# Mutating a minibinder against a DUF1353 protein

A single tryptophan stood out among the phenylalanines, leucines and charged residues of the target surface considered here. The target was a DUF1353 domain-containing protein from Gammaproteobacteria, and the binder was a helical minibinder of 64 residues. All structures and binding outcomes were computed, and none was checked by experiment.

Target sequence: MSNHGSFSEDPKTIWITDPDNPDRNMKLLEEFSYTDPNGRRWRAPKDSIINGASIPRPLWSSVGSPYTDDYRRASITHDVACNTSGVSRKEADVMFFHACRAGGCGLVQARILYAGVRIGAWASESLPKHSISSDKLLFREFISTPFNEELFLKGKLSDISNEMKGLSDDSSLEQLDEIIAHHLKV

Starting binder: MLTEEQIRTLRERAKGLGPGDRVMIEAILEINEAGKITKEILEIFASLSFDLEEALKEVIENFQ

In silico complex, binder last:
Amino acid sequence: MSNHGSFSEDPKTIWITDPDNPDRNMKLLEEFSYTDPNGRRWRAPKDSIINGASIPRPLWSSVGSPYTDDYRRASITHDVACNTSGVSRKEADVMFFHACRAGGCGLVQARILYAGVRIGAWASESLPKHSISSDKLLFREFISTPFNEELFLKGKLSDISNEMKGLSDDSSLEQLDEIIAHHLKV
Amino acid sequence: MLTEEQIRTLRERAKGLGPGDRVMIEAILEINEAGKITKEILEIFASLSFDLEEALKEVIENFQ
């Protein structure tokens, strides 16, 4: 068993071509799973929809598309986990790091991808989407312009990534979490 | 409303911030110029990062 767990058989997917929904989504044709280093099995059932939303879309140019072969398998189980009621987002993000490694990502790439999903978790919790407060709506109008949100998120990823360069190969995910927490309130 | 001194202070502090946090200071100043800045809005910006919180702390405490 690798230090980062293992996948089931290769996933079988199709692209969803819906003219009313132009985002590129995949549909899973058979169940797919990842078993993490602690033996926990992370299932993606048949017919699951995979959209890569766990990493904020503006960061895809920096970290790569969630459909890239090196971590496409990790993205399948992570997207399902993030959309499953009762699943800890932090546990899903830790699983994603290990699944990226098991899928062939190098340590530096996996750390950057982990920062990406932690930024996604922060954005989902901290950027108001459904507030009825006029102050939160006004804040959302100014920060939600594609230019402002993209610059903020890219700037945060850049700062976190630069600081992670000081970590040794033996550094724990907890040390990554401390770096991320310095730059974001997660 | 932010005072001229508060605006000058925020612009100076922004020079020491990362690019994402600087963009947020610019957004605050745009909201202020539109006459729409409030203490609650400042507190929302401060909640985004520790660096923004520190940069905004005194302005929030003294907000009229």
């Amino acid at each position: 068993m690798s230090n980062h767990g293992s996948f089931s058989e290769d996933p079988k997917t199709i692209w969803i071509t819906d003219p009313d929904n132009p985002d590129r989504n995949m549909k899973l044709l058979e169940e797919f799973s990842y078993t993490d280093p602690n033996g926990r099995r992370w299932r993606a059932p048949k017919d699951s929809i995979i959209n890569g939303a766990s990493i904020p879309r503006p960061l895809w140019s920096s970290v790569g598309s969630p459909y890239t072969d090196d971590y496409r398998r990790a993205s399948i189980t992570h997207d399902v986990a993030c959309n499953t009621s009762g699943v800890s987002r932090k546990e899903a993000d830790v699983m994603f790091f290990h699944a990226c490694r098991a899928g062939g990502c190098g340590l530096v790439q996996a750390r950057i991808l982990y920062a990406g999903v932690r930024i996604g978790a922060w954005a989902s919790e901290s950027l108001p989407k459904h507030s009825i407060s006029s102050d939160k709506l006004l804040f959302r109008e100014f920060i939600s312009t594609p230019f402002n949100e993209e610059l903020f998120l890219k700037g945060k990823l850049s700062d976190i990534s630069n600081e992670m360069k000081g970590l040794s190969d033996d550094s724990s995910l907890e040390q990554l979490d401390e770096i991320i927490a310095h730059h974001l309130k997660v | 409303m932010l005072t001229e001194e508060q605006i000058r202070t925020l612009r100076e502090r922004a020079k020491g911030l990362g690019p994402g946090d600087r963009v947020m200071i610019e957004a605050i100043l745009e909201i202020n110029e539109a006459g729409k800045i409030t203490k609650e809005i400042l507190e929302i910006f401060a909640s985004l990062s520790f660096d923004l919180e520190e940069a905004l702390k005194e302005v929030i405490e003294n907000f009229q």

Each mutant was compared with its parent, the best design up to that point. Mutations were always in the binder, and all residues numbered above 64 belonged to the target.

## Valine in place of Ile31

The starting binder had no reliable pose, so Ile31, in helix 2, had no assignable partners. Shortening it to valine was predicted to be tolerated, without benefit. The placement remained uncertain, and the parent was kept.

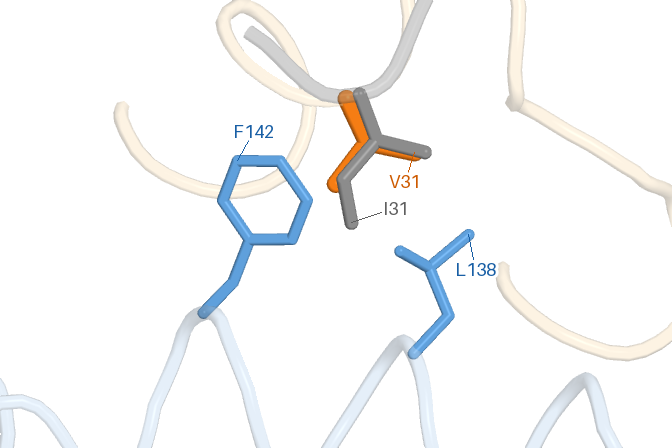
Valine (orange) in place of Ile31 (gray), with target Leu138 and Phe142 (blue). In every panel, a dashed line is a polar contact in that particular model; only those that persist from model to model count as bonds in the text.

## Aspartate in place of Glu30

Aspartate kept the charge of Glu30, another helix 2 residue without known partners, on a shorter side chain. Predicted binding was essentially unchanged. No clear pose emerged, and the mutation was dropped.

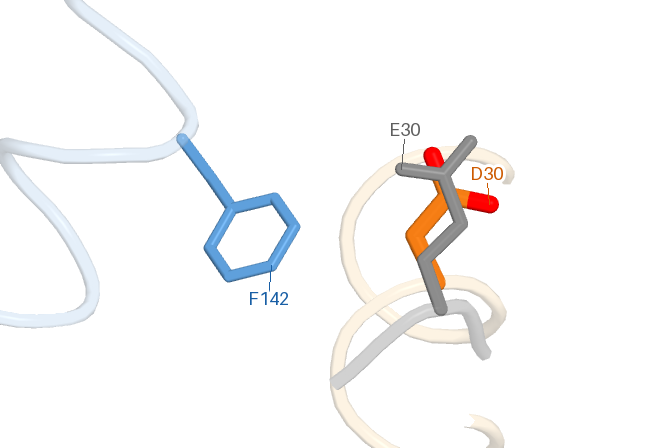
Aspartate in place of Glu30, with target Phe142.

## Lysines in place of Ala34 and Glu43, phenylalanine in place of Leu48

Ala34 lay in helix 2 and Glu43 and Leu48 in helix 3, all without defined contacts. Together, the mutations were predicted to boost binding, and this mutant became the parent.

The binder now had a definite pose. Phe48 lay against target Trp122 and Phe139 and formed a backbone-to-backbone hydrogen bond with Lys185. Lys34 rested on target Phe142, while Lys43 found no consistent partner. A ring settling among aromatic residues plausibly anchored the binder, although no mutation was tested alone.

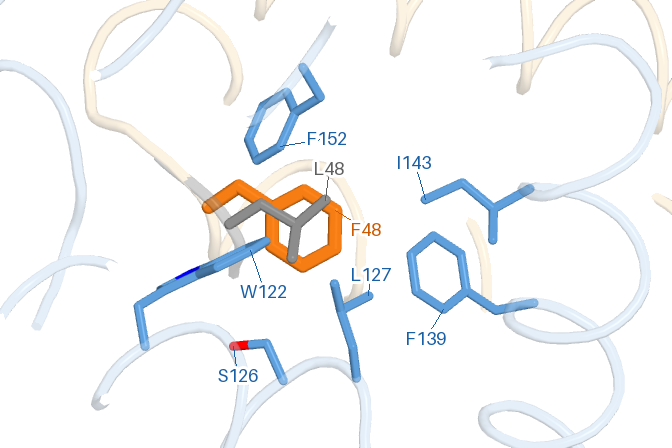
Phenylalanine in place of Leu48, with target residues including Trp122, Leu127, Phe139 and Phe152.

## Asparagine in place of Pro19, glutamate in place of Gly20, tryptophan in place of Phe45

In helix 2, Pro19 grazed target Gly155 and Asp159, and Gly20 grazed Leu151, Phe152 and Gly155. Phe45, in helix 3, leaned on target Phe139. The combination was predicted to be severely damaging and was discarded. The mutant could not be placed reliably. Glutamate may have been crowded or repelled by Asp159, or tryptophan may have been too large.

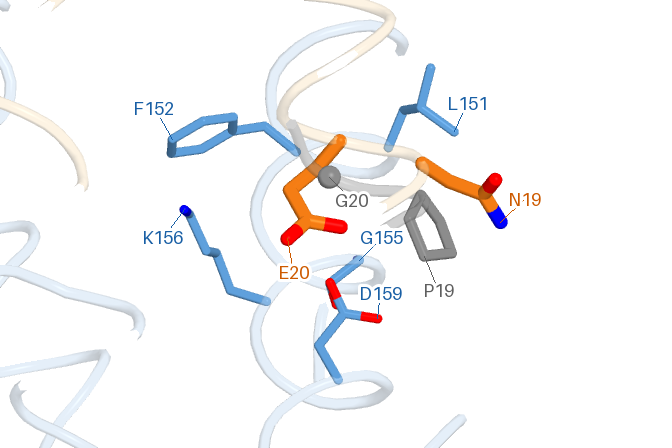
Asparagine and glutamate in place of Pro19 and Gly20, near target Phe152, Gly155 and Asp159.

## Tyrosine in place of Gly20, tryptophan in place of Ile25, histidine in place of Glu40

Gly20 sat close to the target helix bearing Gly155, whereas Ile25, also in helix 2, made no lasting contact. Glu40, in helix 3, touched target Asp135 despite their shared charge. These mutations were predicted to diminish binding, so the parent stayed. The pose became uncertain, suggesting that the bulky rings outweighed any relief of repulsion.

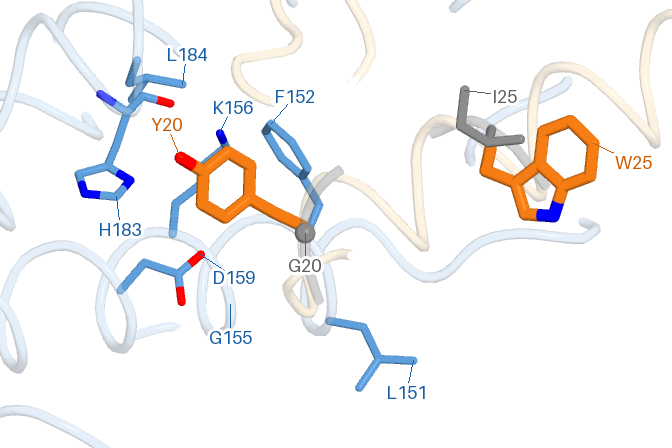
Tyrosine and tryptophan in place of Gly20 and Ile25, overlaid on the parent's pose near target Phe152, Lys156 and His183.

## Glutamate in place of Pro19

Pro19, at the start of helix 2, only brushed target Gly155 and Asp159. Glutamate was predicted to be advantageous and was carried forward.

Glu19 packed against Gly155, and its backbone hydrogen-bonded to Asp159, as did that of Gly20. Binder Val23 also gained contact with Phe152. Proline lacks an amide hydrogen, so replacing it probably let the helix's first turn engage the target carboxylate. That gain apparently exceeded the cost of bringing two acids together.

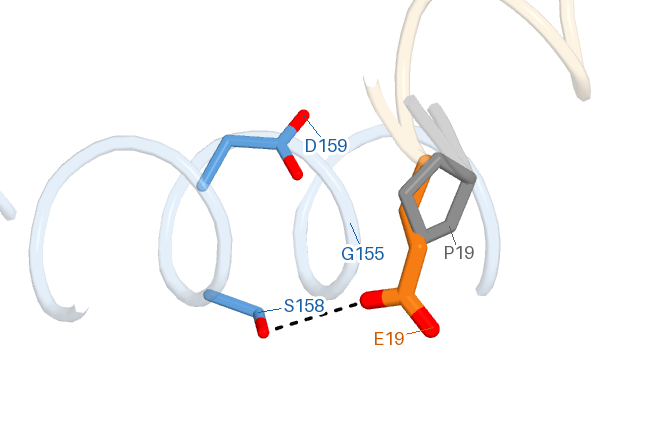
Glutamate in place of Pro19, with target Gly155, Ser158 and Asp159.

## Glutamate in place of Ser49, tryptophan in place of Phe50, threonine in place of Asp51

The loop residue Ser49 skimmed target Lys156 and the stretch from His182 to Lys185. In helix 4, Phe50 lay on Lys185 and Asp51 lightly touched His182. Binding was predicted to diminish sharply, and the mutant was set aside. Crowding was one possibility, but no dependable pose remained to reveal the cause.

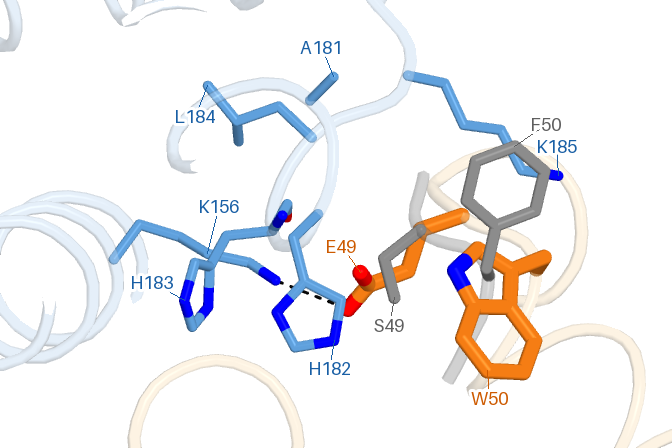
Glutamate and tryptophan in place of Ser49 and Phe50, near target Lys156, His182 and Lys185.

## Arginine in place of Gly18, tryptophan in place of Ser47, glutamate in place of Phe50

Gly18, in a loop, made glancing contact with target Asp159. Ser47, in helix 3, brushed target Lys185, against which Phe50 packed. This set was predicted to be highly damaging and was not kept. The binder lost its defined placement. Perhaps the loop needed glycine's flexibility, or the lysine's hydrocarbon stem was better served by a ring than by an acid.

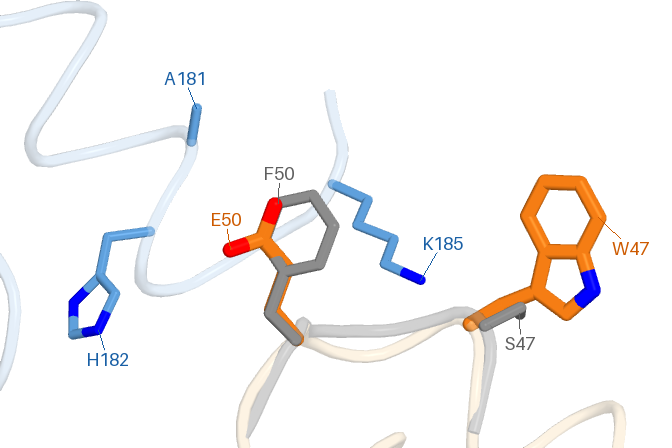
Tryptophan and glutamate in place of Ser47 and Phe50, overlaid on the parent's pose with target Ala181, His182 and Lys185.

## Alanines in place of Gly20 and Ser49, lysine in place of Val23

The Gly20 backbone bonded to target Asp159, Val23 nestled against Leu151 and Phe152, and Ser49 made only faint contacts. A large loss of binding was predicted, and the parent was retained. No convincing pose was found. A charge on that hydrophobic patch was a likely culprit, though either alanine could have contributed.

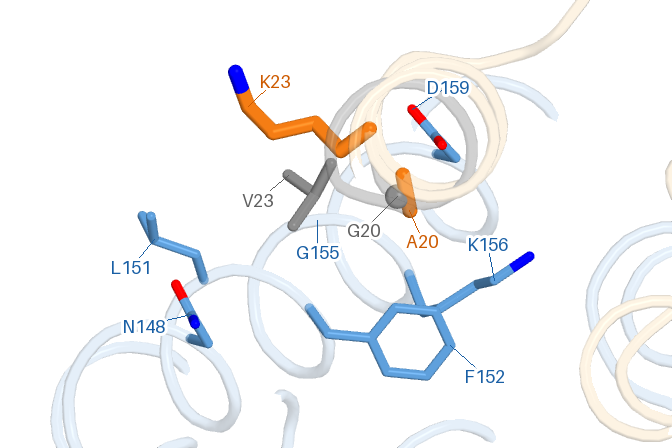
Alanine and lysine in place of Gly20 and Val23, near target Leu151, Phe152 and Asp159.

## Asparagine in place of Glu30

In the current parent, Glu30 lay against target Phe142. Asparagine was predicted to be tolerated but offered no gain, so it was not adopted. Asn30 had no persistent partner, which suggested that the lost contact had contributed little.

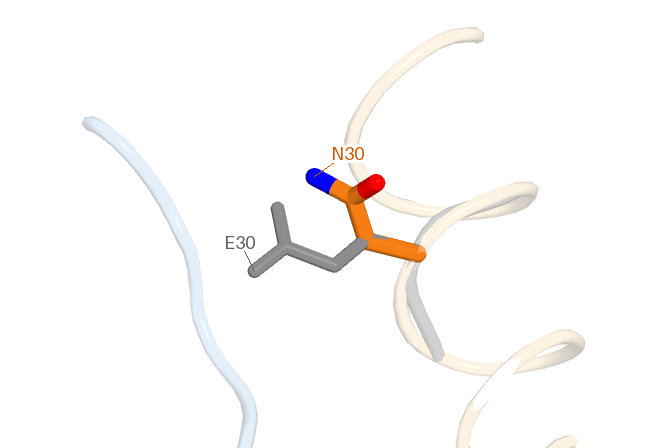
Asparagine in place of Glu30, with the parent overlaid on the new pose and no target residue near enough to draw.

## Glutamine in place of Glu30, leucines in place of Ile41 and Ile44

Glu30 still touched target Phe142. Along helix 3, Ile41 met target Asp135 and Leu138, and Ile44 met Lys136 and Phe139. The three mutations were predicted to boost binding greatly, giving a new parent.

Leu41 now packed against target Glu141, Phe142 and Thr145, and Leu44 against Pro128, Leu138 and Phe142, while Gln30 just reached Pro146. Binder Thr38 gained a hydrogen bond to Glu141, and Phe48 gained contact with Leu127. Leucine branches farther from the backbone than isoleucine and favors helices, which may have let helix 3 seat better. The individual contributions were not separated.

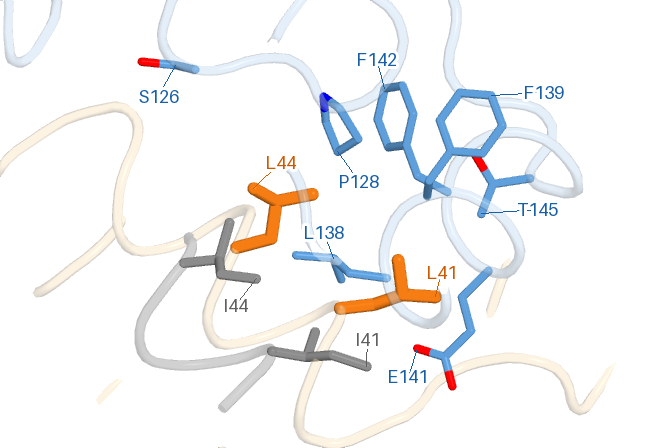
Leucines in place of Ile41 and Ile44, near target Pro128, Leu138, Glu141, Phe142 and Thr145.

## Isoleucine in place of Ala27

The methyl group of Ala27, in helix 2, rested on target Phe147. Isoleucine was predicted to be very damaging and was rejected.

The binder shifted, bringing Ile27 against target Asn148. Binder Met24 lost Phe147, and Ile31 lost Thr145 and Pro146. New contacts with target Phe142 and Leu138 did not compensate. The larger, branched side chain probably could not fit where alanine had.

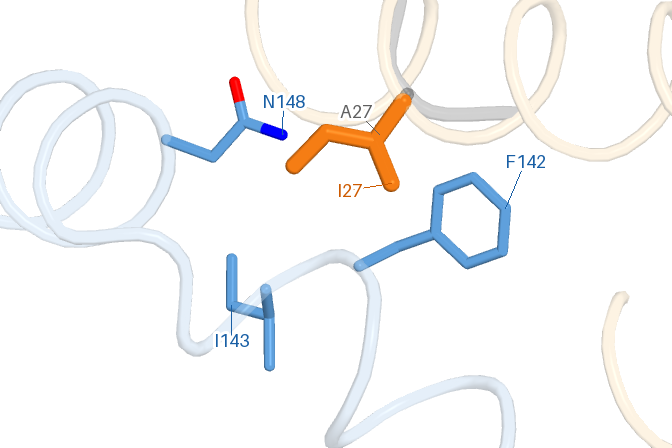
Isoleucine in place of Ala27, with the parent overlaid on the new pose beside target Phe142, Ile143 and Asn148.

## Isoleucines in place of Gly18 and Leu44, arginine in place of Glu40

Gly18 grazed target Asp159, Glu40 sat near the like-charged Glu141, and Leu44 contacted Pro128, Leu138 and Phe142. Predicted binding fell steeply, leaving the parent in place. The mutant had no trustworthy pose. Arginine might have complemented Glu141, but a stiffer loop or poorer packing at position 44 could have overwhelmed any benefit.

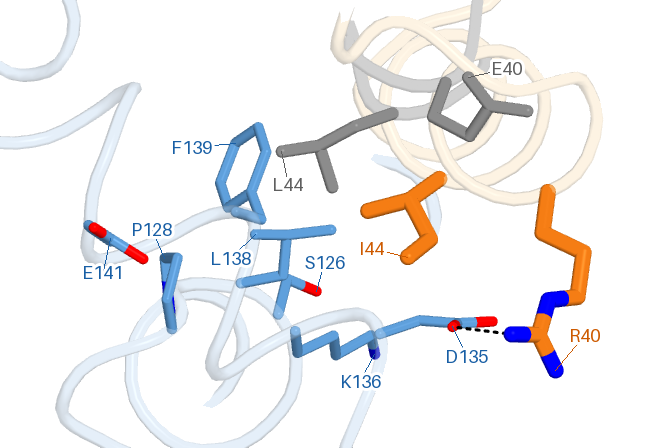
Arginine and isoleucine in place of Glu40 and Leu44, near target Pro128, Asp135, Leu138 and Glu141.

## Glutamate in place of Arg8, isoleucine in place of Ala27, serine in place of Glu40

Arg8, in helix 1, had no regular partner, Ala27 touched target Phe147, and Glu40 lay near Glu141. The mutations were predicted to diminish binding and were not retained. Ser40 hydrogen-bonded to target Asp135, but the binder moved, with Ile27 on Ile143 and Asn148. Met24 and Ile31 again lost their target loop contacts, pointing to isoleucine as the probable cause.

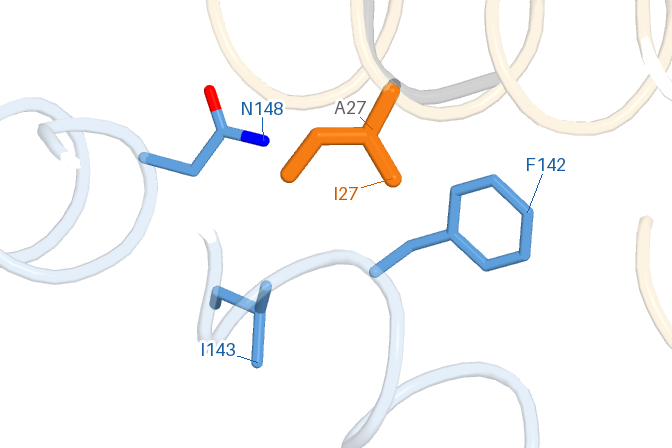
Isoleucine in place of Ala27 near target Phe142, Ile143 and Asn148, with the parent superimposed on the mutant's pose.

## Serine in place of Thr38

Thr38, in the loop before helix 3, hydrogen-bonded to target Glu141. Serine, which kept the hydroxyl and removed a methyl group, was predicted to be strongly damaging, so threonine stayed. Ser38 bonded to target Asp135 instead, and binder Leu41 lost Phe142. The methyl may have oriented the hydroxyl and helped hold helix 3 in register.

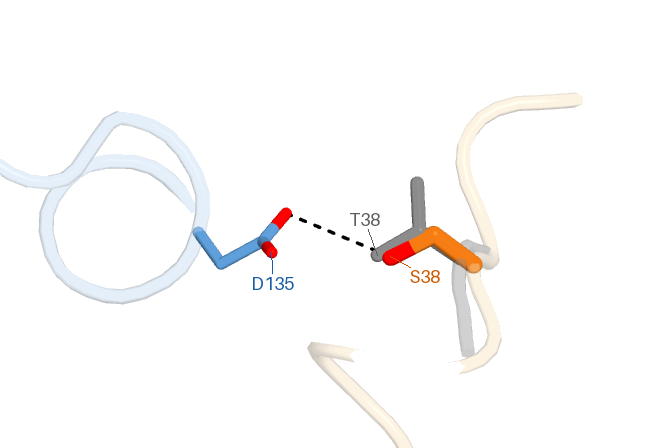
Serine in place of Thr38 beside target Asp135, with the parent overlaid on the new pose.

## Glutamate in place of Arg8, leucine in place of Thr9, isoleucine in place of Ala27

Neither Arg8 nor Thr9, both in helix 1, steadily touched the target, whereas Ala27 met Phe147. This combination was predicted to be damaging and was dropped. In a shifted pose, Ile27 met target Ile143 and Asn148, Gln30 bonded to Asn148, and Met24 traded Phe147 for Trp122 and Phe139. Ile31 lost Thr145 and Pro146. Bulk at position 27 again seemed responsible, although the contacts did not explain why isoleucine alone had cost more.

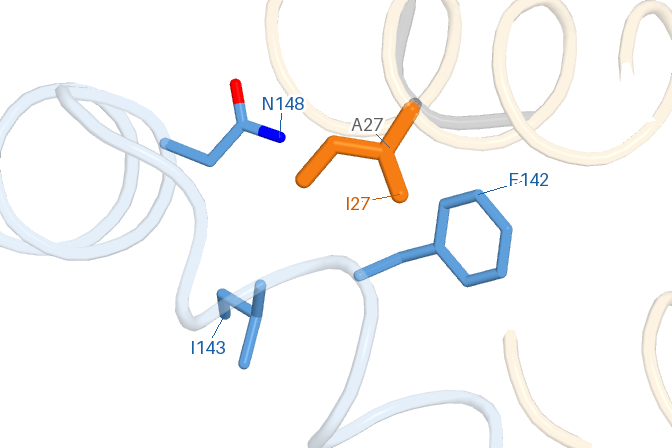
Isoleucine in place of Ala27, with target Phe142, Ile143 and Asn148 and the parent laid over the mutant's pose.

## The resulting design

The best design was the mutant that introduced Gln30, Leu41 and Leu44 while inheriting Glu19, Lys34, Lys43 and Phe48. It had a confidently modelled interface and was predicted to bind far better than the start.

Final binder: MLTEEQIRTLRERAKGLGEGDRVMIEAILQINEKGKITKELLKLFASFSFDLEEALKEVIENFQ

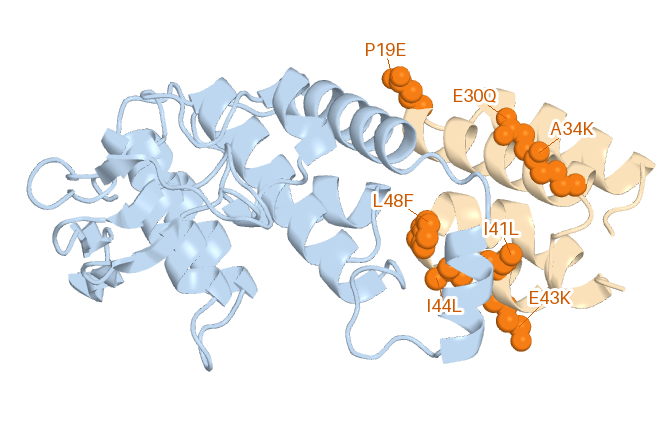
The final complex, with the target pale blue, the binder pale orange and the mutated side chains as orange spheres.

## What the predictions favored

The predictions favored two hydrophobic helix faces bordered by polar contacts. On binder helix 3, aromatic Phe48 met target Trp122, Leu127 and Phe152, while Leu41, Leu44 and Phe45 gathered around Phe142. On helix 2, nonpolar Val23 and Met24 covered target Phe152, and a small Ala27 apparently let the helix approach Phe147, with Ile31 on Thr145 and Pro146.

At the borders, the favored design had glutamate rather than proline at position 19 and glycine at 20, both offering their backbones to target Asp159, and threonine at 38 for Glu141. Binder Asp21 and Glu53 formed salt bridges with target Lys156 and Lys185, respectively, though neither was varied, and the ring of Phe50 lay along Lys185.

Single mutations argued most clearly against proline at 19, isoleucine at 27 and serine at 38. Combined mutations suggested, less firmly, avoiding larger residues at Gly18 and Gly20, a charge at Val23, and replacements for Phe45 or Phe50.